The target was a bacterial pyridine nucleotide-disulfide oxidoreductase.

Target sequence: MHDVFDYDCVIVGGGPAGIGMASVLQDLGMPRFTVLERSEVGATFLAWPEEMRLITPSFTSNAYGMMDLNAVALNTSPAYTLGTEHPTGLEYAKYLQVVSYYKKLPVQTGVDVSEVIPEENGFRVVTSNGQLWTRQICMRSTG

Starting minibinder sequence: NSKMEKEMEKIEKMWNSGASSEEVLDAFMEALGELEKELDEEEYMKEVMKGKKMMKQMIKKKKQQ

Computed backbone of the complex, before any changes:
Amino acid sequence: MHDVFDYDCVIVGGGPAGIGMASVLQDLGMPRFTVLERSEVGATFLAWPEEMRLITPSFTSNAYGMMDLNAVALNTSPAYTLGTEHPTGLEYAKYLQVVSYYKKLPVQTGVDVSEVIPEENGFRVVTSNGQLWTRQICMRSTG
Amino acid sequence: NSKMEKEMEKIEKMWNSGASSEEVLDAFMEALGELEKELDEEEYMKEVMKGKKMMKQMIKKKKQQ
Repeated sequence: MHDVFDYDCVIVGGGPAGIGMASVLQDLGMPRFTVLERSEVGATFLAWPEEMRLITPSFTSNAYGMMDLNAVALNTSPAYTLGTEHPTGLEYAKYLQVVSYYKKLPVQTGVDVSEVIPEENGFRVVTSNGQLWTRQICMRSTG
Repeated sequence: NSKMEKEMEKIEKMWNSGASSEEVLDAFMEALGELEKELDEEEYMKEVMKGKKMMKQMIKKKKQQ
């Protein structure tokens, strides 16, 4: 039985959903939370072909998503810094990295999460750096 | 009024009554879990984005008081 947690919340993934959630938790004053990212913030978008832009239904069909991404990071440069309604993968990844750096979000890069095991009072998270215990977990697109 | 909007009304009342950040997070995650069971991925993501926006607005309003 594990009654002592390393974190109140662990966010798995440093994409837009994860960075957005981290910003909310920081604004909420959450004492101990972290983002675990396998490679670097925005890595999925860094792998895009140079000509590809954010036009996928989950981002472009949600023009409010660009505005909502802007709203999630109120104290950062919004879509005006990007200079486009359809940023490239590189532009978007750099935006996410700037947000995480400027807001000092507790992101740990190079940490690969292989398992999340529910337990009675929380979750055991198995990573490339060992395991840790968290009360709450945010995975995938839930942020 | 969406389901997320209804859940955020409850969460805002909790927050304004002095609930901790942990209690607010727990309520938010519970609401997300219920929505994930009911909505397809696209609709779910719309509600998640709405919820995050409402959380930020809620926090901003209390600090202005």

Every structure and binding outcome described here was computed, and none was measured in an experiment.

With S21->M + M55->Y, the binder was predicted to hold the target more loosely than the starting design did. S21, in the binder's second helix, had rested against target L28 and M30, while M55, in the third helix, had leaned on target V24. The variant could not be placed reliably on the target. Either larger side chain may have crowded the interface, and the starting design remained the running best.

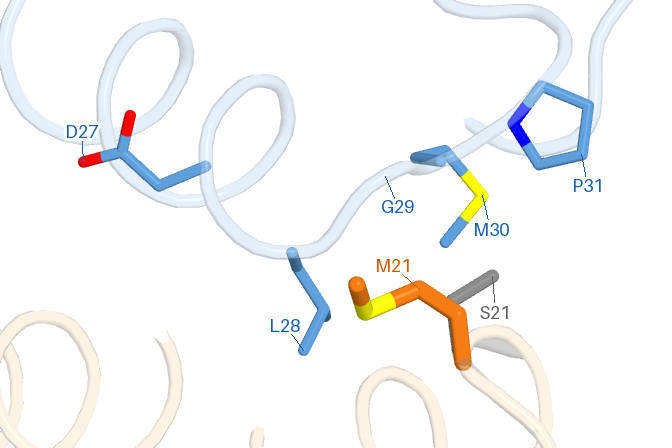
S21->M is shown with the variant laid onto the earlier design's pose, the old side chain in gray, the new one in orange and target residues D27 to P31 in blue. Throughout, dashed lines are the polar contacts of just the one model drawn; the text follows the consensus of the predictions, so the two can differ.

Predicted binding for the L32->Y + M55->E variant showed a large loss relative to the running best, and no dependable arrangement of the complex emerged. Binder L32 had only grazed target T142. Glutamate at binder position 55 would have put a charge against the nonpolar target V24, a plausible cost, although the bulky tyrosine could also have contributed.

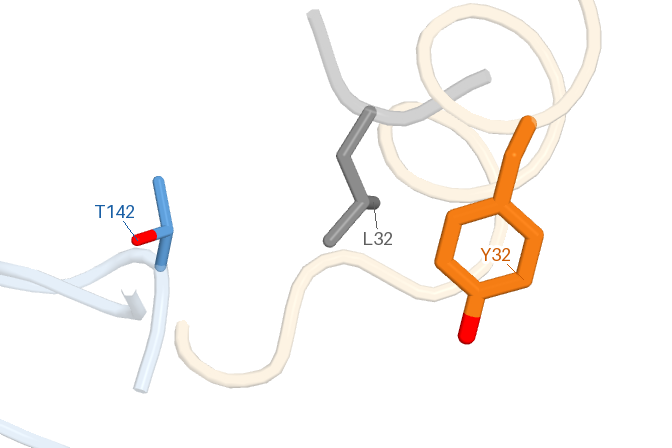
L32->Y is shown near target T142, with the variant laid onto the earlier design's pose.

The M29->Y + M45->S variant was predicted to underperform the running best by a wide margin, and its position on the target was uncertain. Binder M29 had lain across Q136 and C138 on a target strand, whereas binder M45 had scarcely reached target S141. A flexible methionine may have fitted that strand better than a rigid ring, but the two changes were not tested apart.

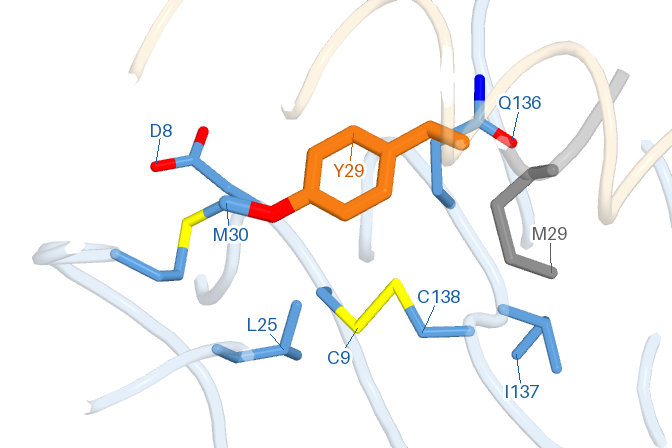
M29->Y is shown with target residues including Q136, I137 and C138.

For the S21->G + I59->V variant, the modelled interface bound far worse, with no trustworthy placement of the binder. Both original binder residues had touched target L28, and I59 had also met target D27. Trimming them may have left the leucine poorly covered, and glycine can also loosen a helix. The starting design stayed the running best.

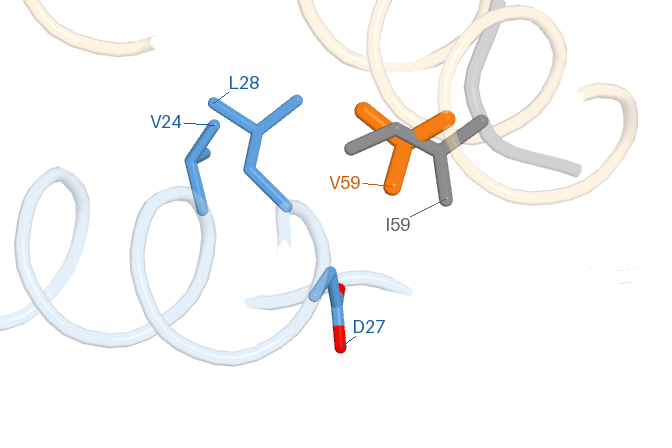
I59->V is shown with target V24, D27 and L28.

In the modelled complex, the W15->Y + E22->T variant bound more favorably than the running best. Tyrosine kept the contact that tryptophan had made from the binder's first helix to target L28. Binder E22 had lain against target R135 but also close to the negatively charged target D8. Threonine kept the arginine contact without that like-charge pairing. Relief of repulsion was a reasonable explanation, though neither change was isolated. Both were carried forward in the new running best.

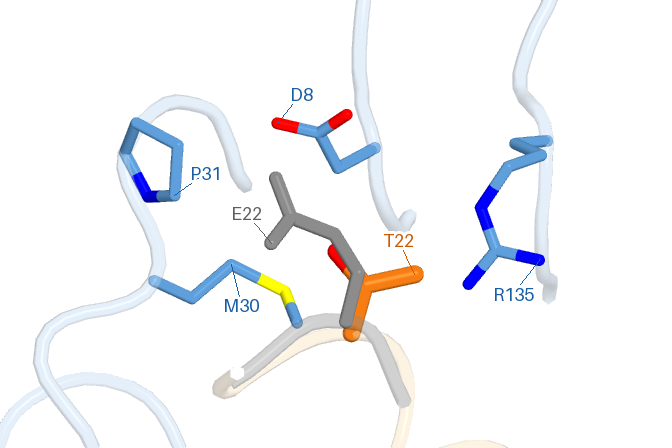
E22->T is shown with target D8, M30, P31 and R135.

According to the structural model, D26->H + K56->R sharply decreased binding, leaving no credible bound arrangement. Binder D26 had formed a salt bridge with target R135 and a hydrogen bond to target Q136, and histidine lacks the negative charge that such a bridge needs. That was a likely source of the loss, although arginine might also have fitted poorly where binder K56 had met target V24 and L74.

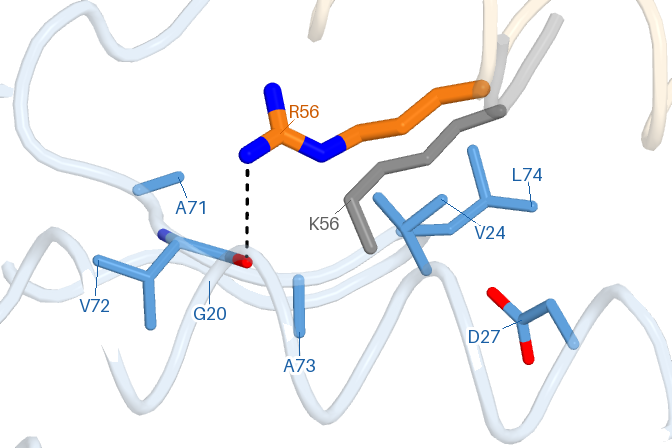
K56->R is shown with target residues including V24, V72, A73 and L74.

With K52->Q + K53->Q, the binder was predicted to hold the target much more tightly. Both positions lay in its third helix. Q52 kept the lysine's hydrogen bond to the backbone of target A17 and its contact with M21, and also settled against target G20 and V24. Binder K53 had made no lasting contact, but Q53 lay against target M67 and hydrogen-bonded to the backbone of D68 and A71 in the same loop. Elsewhere, binder M49 reached target P16, while binder S21 lost touch with target M30.

Glutamine can donate and accept hydrogen bonds without bringing a charge into the interface, which may have suited this mix of exposed backbone and nonpolar side chains. The gain belonged to the pair, and both changes were carried forward in the new running best.

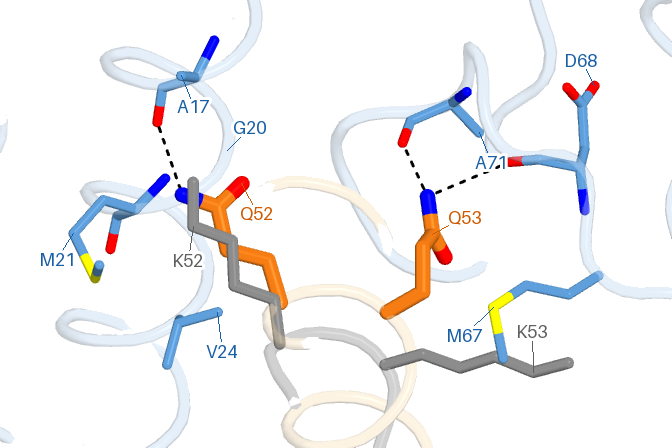
K52->Q and K53->Q are shown with target A17, G20, M21, V24, M67, D68 and A71.

Predicted binding for the S21->N + K46->A variant was roughly at parity with the running best. Binder N21 kept the contact with target L28 and added a hydrogen bond to its backbone, while binder position 46 had no consistent partner before or after. Binder L25 traded target C9 and Q136 for C138, and binder M29 picked up target M21. These rearrangements brought no clear net benefit, and the changes were not kept.

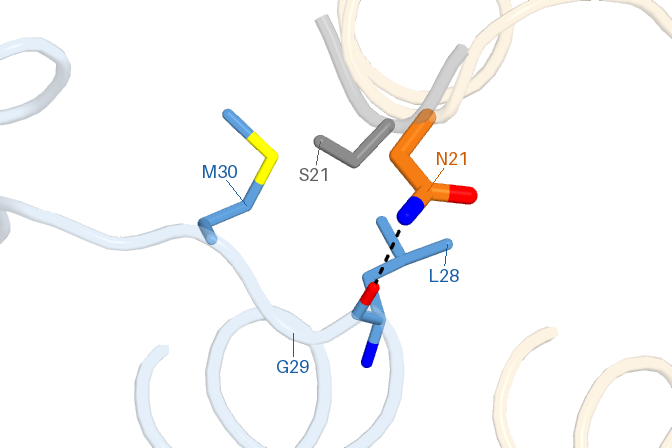
S21->N is shown with target L28, G29 and M30.

The K56->Q + Q57->L variant was predicted to roughly match the running best. Binder K56 had touched target V24, A73 and L74 and hydrogen-bonded to the backbone of V72. Glutamine gave up the A73 contact but added a hydrogen bond to the L74 backbone. Binder L57 rested on target L74, which Q57 had only brushed. A positive charge at position 56 therefore seemed unnecessary, but the variant did not displace the running best.

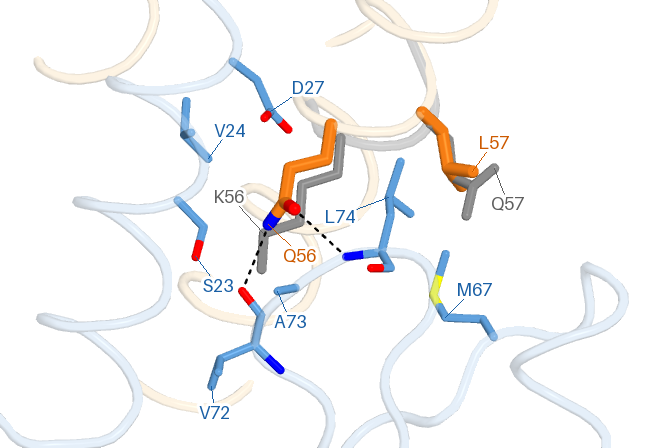
K56->Q and Q57->L are shown with target residues including V24, V72, A73 and L74.

For the Q57->L + M58->I variant, the modelled interface bound about the same. This time binder L57 only skimmed target L74, as the glutamine had, and neither methionine nor isoleucine at binder position 58 engaged the target steadily. Both positions appeared too peripheral for these changes to matter much.

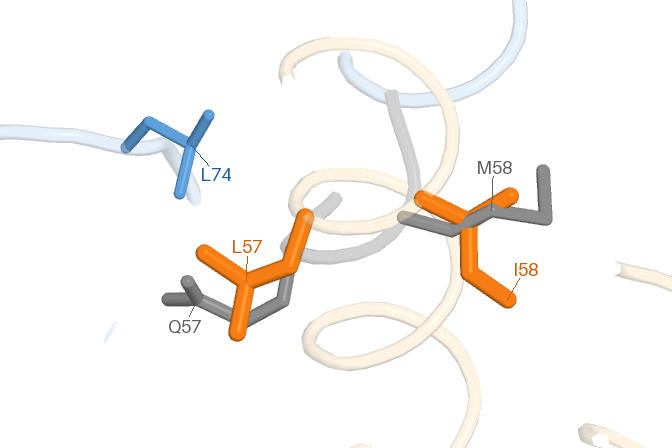
Q57->L and M58->I are shown with target L74.

In the modelled complex, the S21->N + K56->Q variant bound about as favorably as the running best. Binder N21 again hydrogen-bonded to the backbone of target L28. Binder Q56 bonded to the backbone of target V72 and L74 and exchanged its A73 contact for S23. Binder L25 once more left target C9 and Q136 for C138, binder M29 gained target M21, and binder V24 lost target L28. The extra hydrogen bonds may have been offset by the altered packing, or may simply have replaced bonds to water.

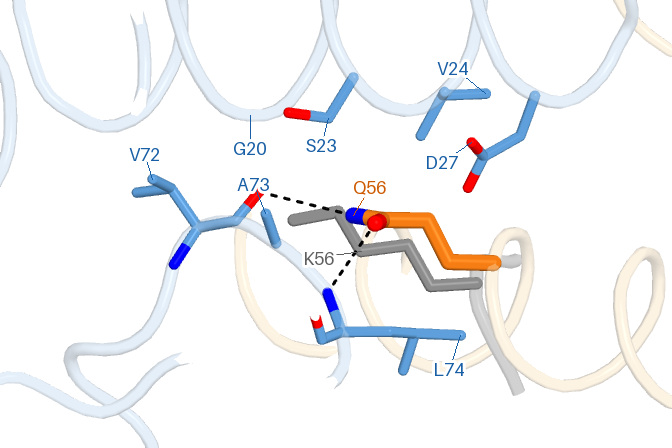
K56->Q is shown with target residues including S23, V24, V72 and L74.

According to the structural model, Q52->L + K56->Q left binding essentially unaffected. Binder L52 could not hydrogen-bond to target A17 and lost the V24 contact, but it fitted against target A17, G20 and M21. Binder Q56 reproduced the lysine's contacts. The hydrogen bond from position 52 thus looked dispensable, at least when a similarly sized nonpolar side chain covered that part of the target helix.

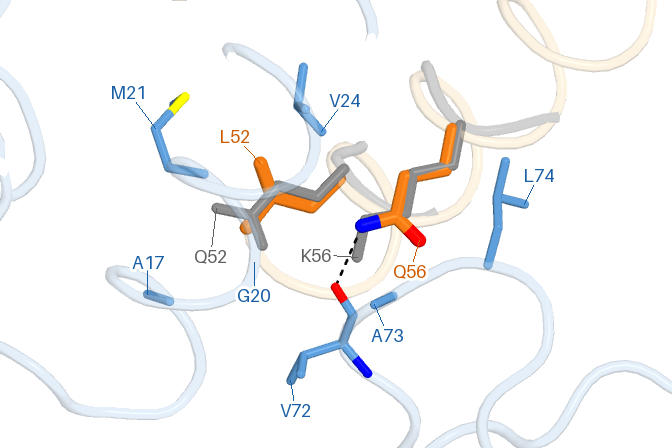
K56->Q and Q52->L are shown with target A17, G20, M21, V24, V72, A73 and L74.

With S21->P + K56->Q, the binder was predicted to hold the target much as the running best did. Binder P21 touched target M30 as well as L28. Proline often disrupts helices, but it was probably tolerated because this position lay at the start of the second helix. Binder Q56 stayed against target V24 and A73 and hydrogen-bonded to the backbone of V72 and L74, while binder M29 lost target Q136. The running best stood.

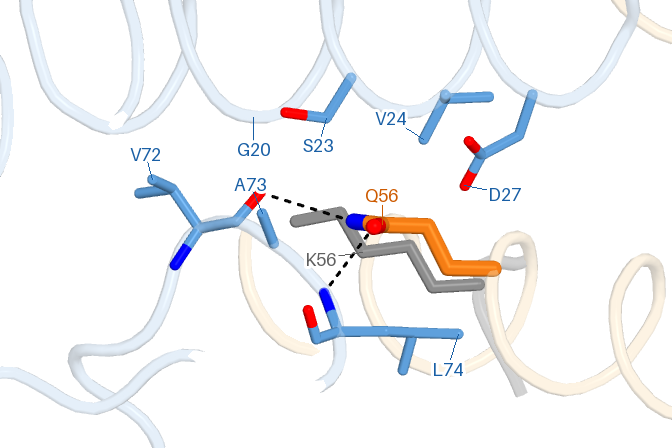
K56->Q is shown with target residues including V24, V72, A73 and L74.

Predicted binding for the S21->H + K56->F variant came out about level with the running best. Binder H21 extended beyond target L28 to M30 and P31. Binder F56 gave up the backbone hydrogen bond but spread across target S23, V24, V72, A73 and L74, while binder Q52 lost target M21. Nonpolar contact may have compensated for the missing bond. Both positions evidently had room for a ring, so size alone was an unlikely explanation for the earlier losses involving them.

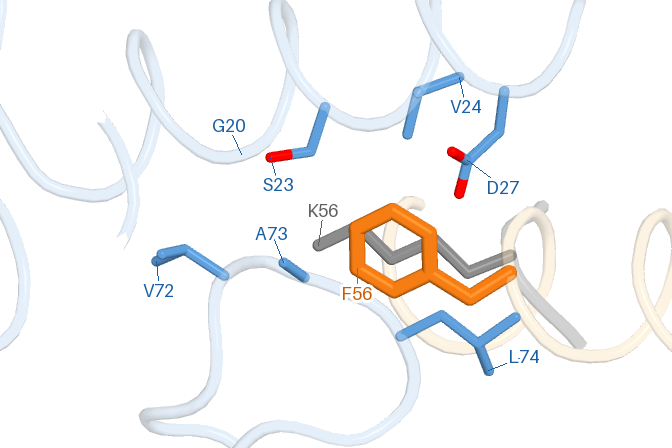
K56->F is shown with target residues including S23, V24, V72, A73 and L74.

The L25->F + F28->T variant was predicted to underperform the running best. Binder F25 kept the leucine's contacts with target C9, L25, M30 and Q136. Binder F28 had covered target M21, whereas the small, polar threonine found no stable partner. Binder M29 picked up target M21, and binder K63 lost its hydrogen bond to the backbone of target D27. The missing ring at position 28 seemed the likelier cause, though strain from the larger F25 could not be excluded. Neither change was kept.

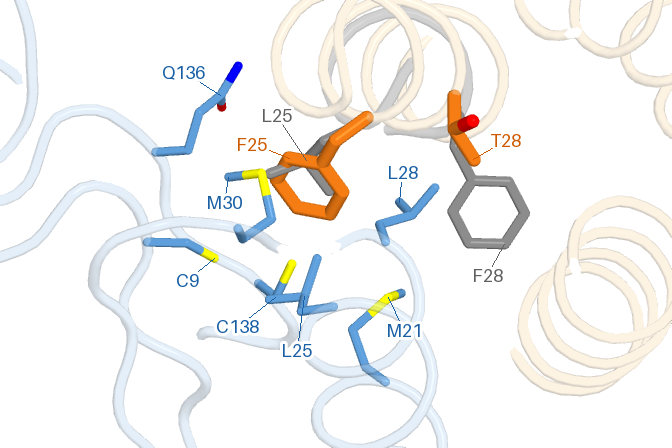
L25->F and F28->T are shown with target residues including C9, M21, L25, M30 and Q136.

For the L25->V + L32->K variant, the modelled interface bound much as before. The shorter binder V25 still reached target L25 and M30 but no longer C9 or Q136. Binder L32 had grazed target M21, and the lysine only grazed target C138. Binder S21 lost target L28, while binder M29 gained target M21 and binder E36 touched and hydrogen-bonded to target S141. Those additions may have balanced the losses, leaving the running best in place.

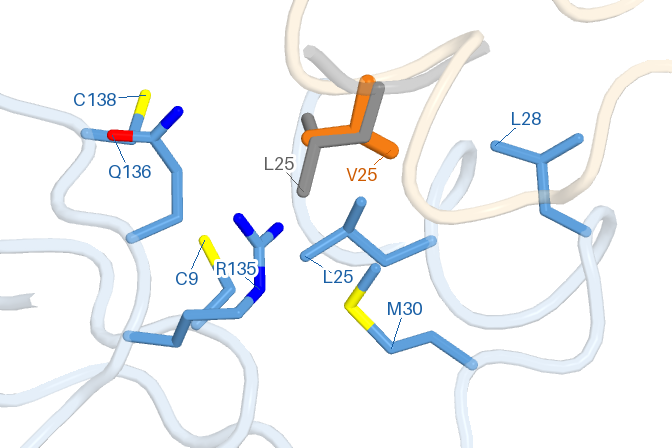
L25->V is shown with target residues including C9, L25, M30 and Q136.

In the modelled complex, the S21->P + Q52->A variant bound less favorably than the running best. Binder P21 lay against target L28, G29 and M30. Binder A52 lost the hydrogen bond to target A17 and hardly reached target G20, M21 and V24. Binder V48 gained target M21, but binder K63 lost its bond to target D27. Since proline had been tolerated in another variant, alanine was the likelier cause. Leucine had managed without the A17 bond, which suggested that alanine was too small to cover this patch.

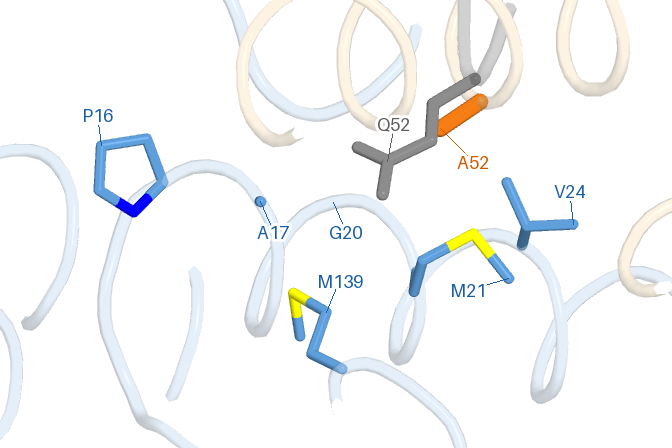
Q52->A is shown with target residues including A17, G20, M21 and V24.

According to the structural model, L25->Y + I59->Y greatly decreased binding, and the complex had no well-defined arrangement. Binder L25 had occupied a largely nonpolar site formed by target C9, L25, M30 and Q136, while binder I59 had lain against target D27 and L28. Tyrosine could have crowded either site or buried a hydroxyl group without a partner, but the responsible change was not identified.

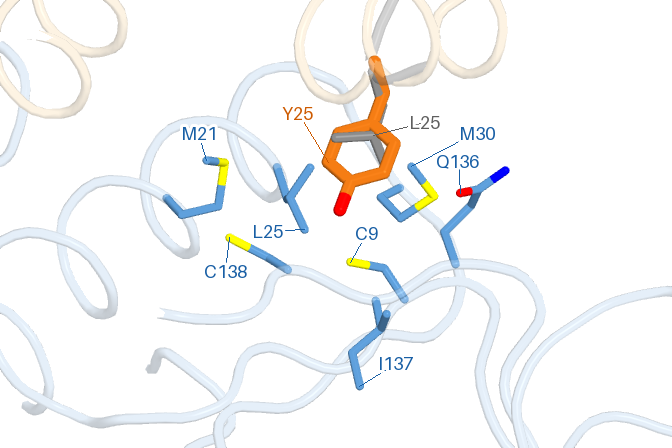
L25->Y is shown with target residues including C9, L25, M30 and Q136.

With L32->I + K60->N, the binder was predicted to hold the target about as tightly as the running best did. Binder position 32 remained marginal, brushing target M139 instead of M21. Binder N60 kept the lysine's contact with target L74, suggesting that neither length nor charge mattered much there. The changes were not kept.

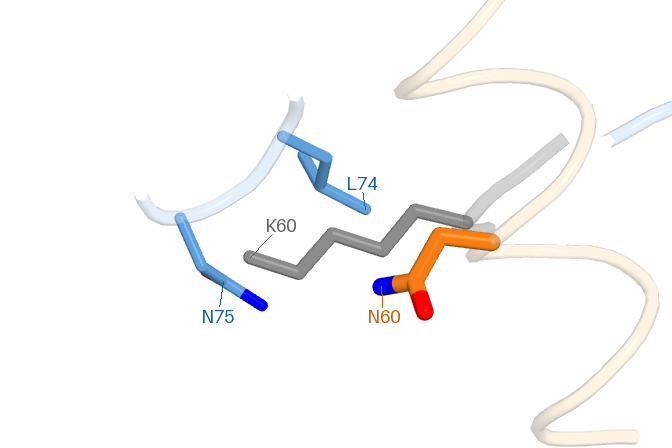
K60->N is shown with target L74 and N75.

The best design overall carried W15->Y + E22->T + K52->Q + K53->Q. It was predicted to bind far better than the starting design, with a confidently modelled interface.

Final sequence: NSKMEKEMEKIEKMYNSGASSTEVLDAFMEALGELEKELDEEEYMKEVMKGQQMMKQMIKKKKQQ

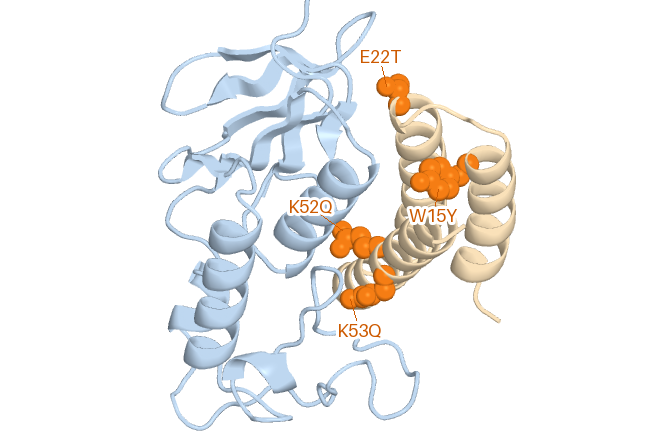
The whole final complex is shown with the target in pale blue, the binder in pale orange and the side chains that differ from the start as orange spheres.

The predictions favored a binder that covered the target helix from P16 to L28 and engaged the strands and loops beside it. On the binder's second helix, that meant an aliphatic leucine or valine at 25 against target L25 and M30, phenylalanine at 28 over target M21, and methionine at 29 along target Q136 and C138. It also meant aspartate at 26 to pair with target R135, and a neutral residue at 22 near target D8.

On the binder's third helix, the predictions favored a medium-sized, uncharged side chain at 52, either glutamine or leucine, and glutamine at 53 to reach the backbone of target D68 and A71. Nonpolar M55 and I59 covered target V24 and L28. Binder position 56 accepted lysine, glutamine or phenylalanine, and position 21 accepted serine, asparagine, proline or histidine. The changes tried at 57, 58 and 60 made little predicted difference.

The predictions argued against shrinking binder positions 28, 52 or 59, giving up the salt bridge at 26, placing a negative charge at 55, or putting tyrosine at 25, 29, 55 or 59. Because every variant combined changes, each of these cautions remained an inference about the individual position.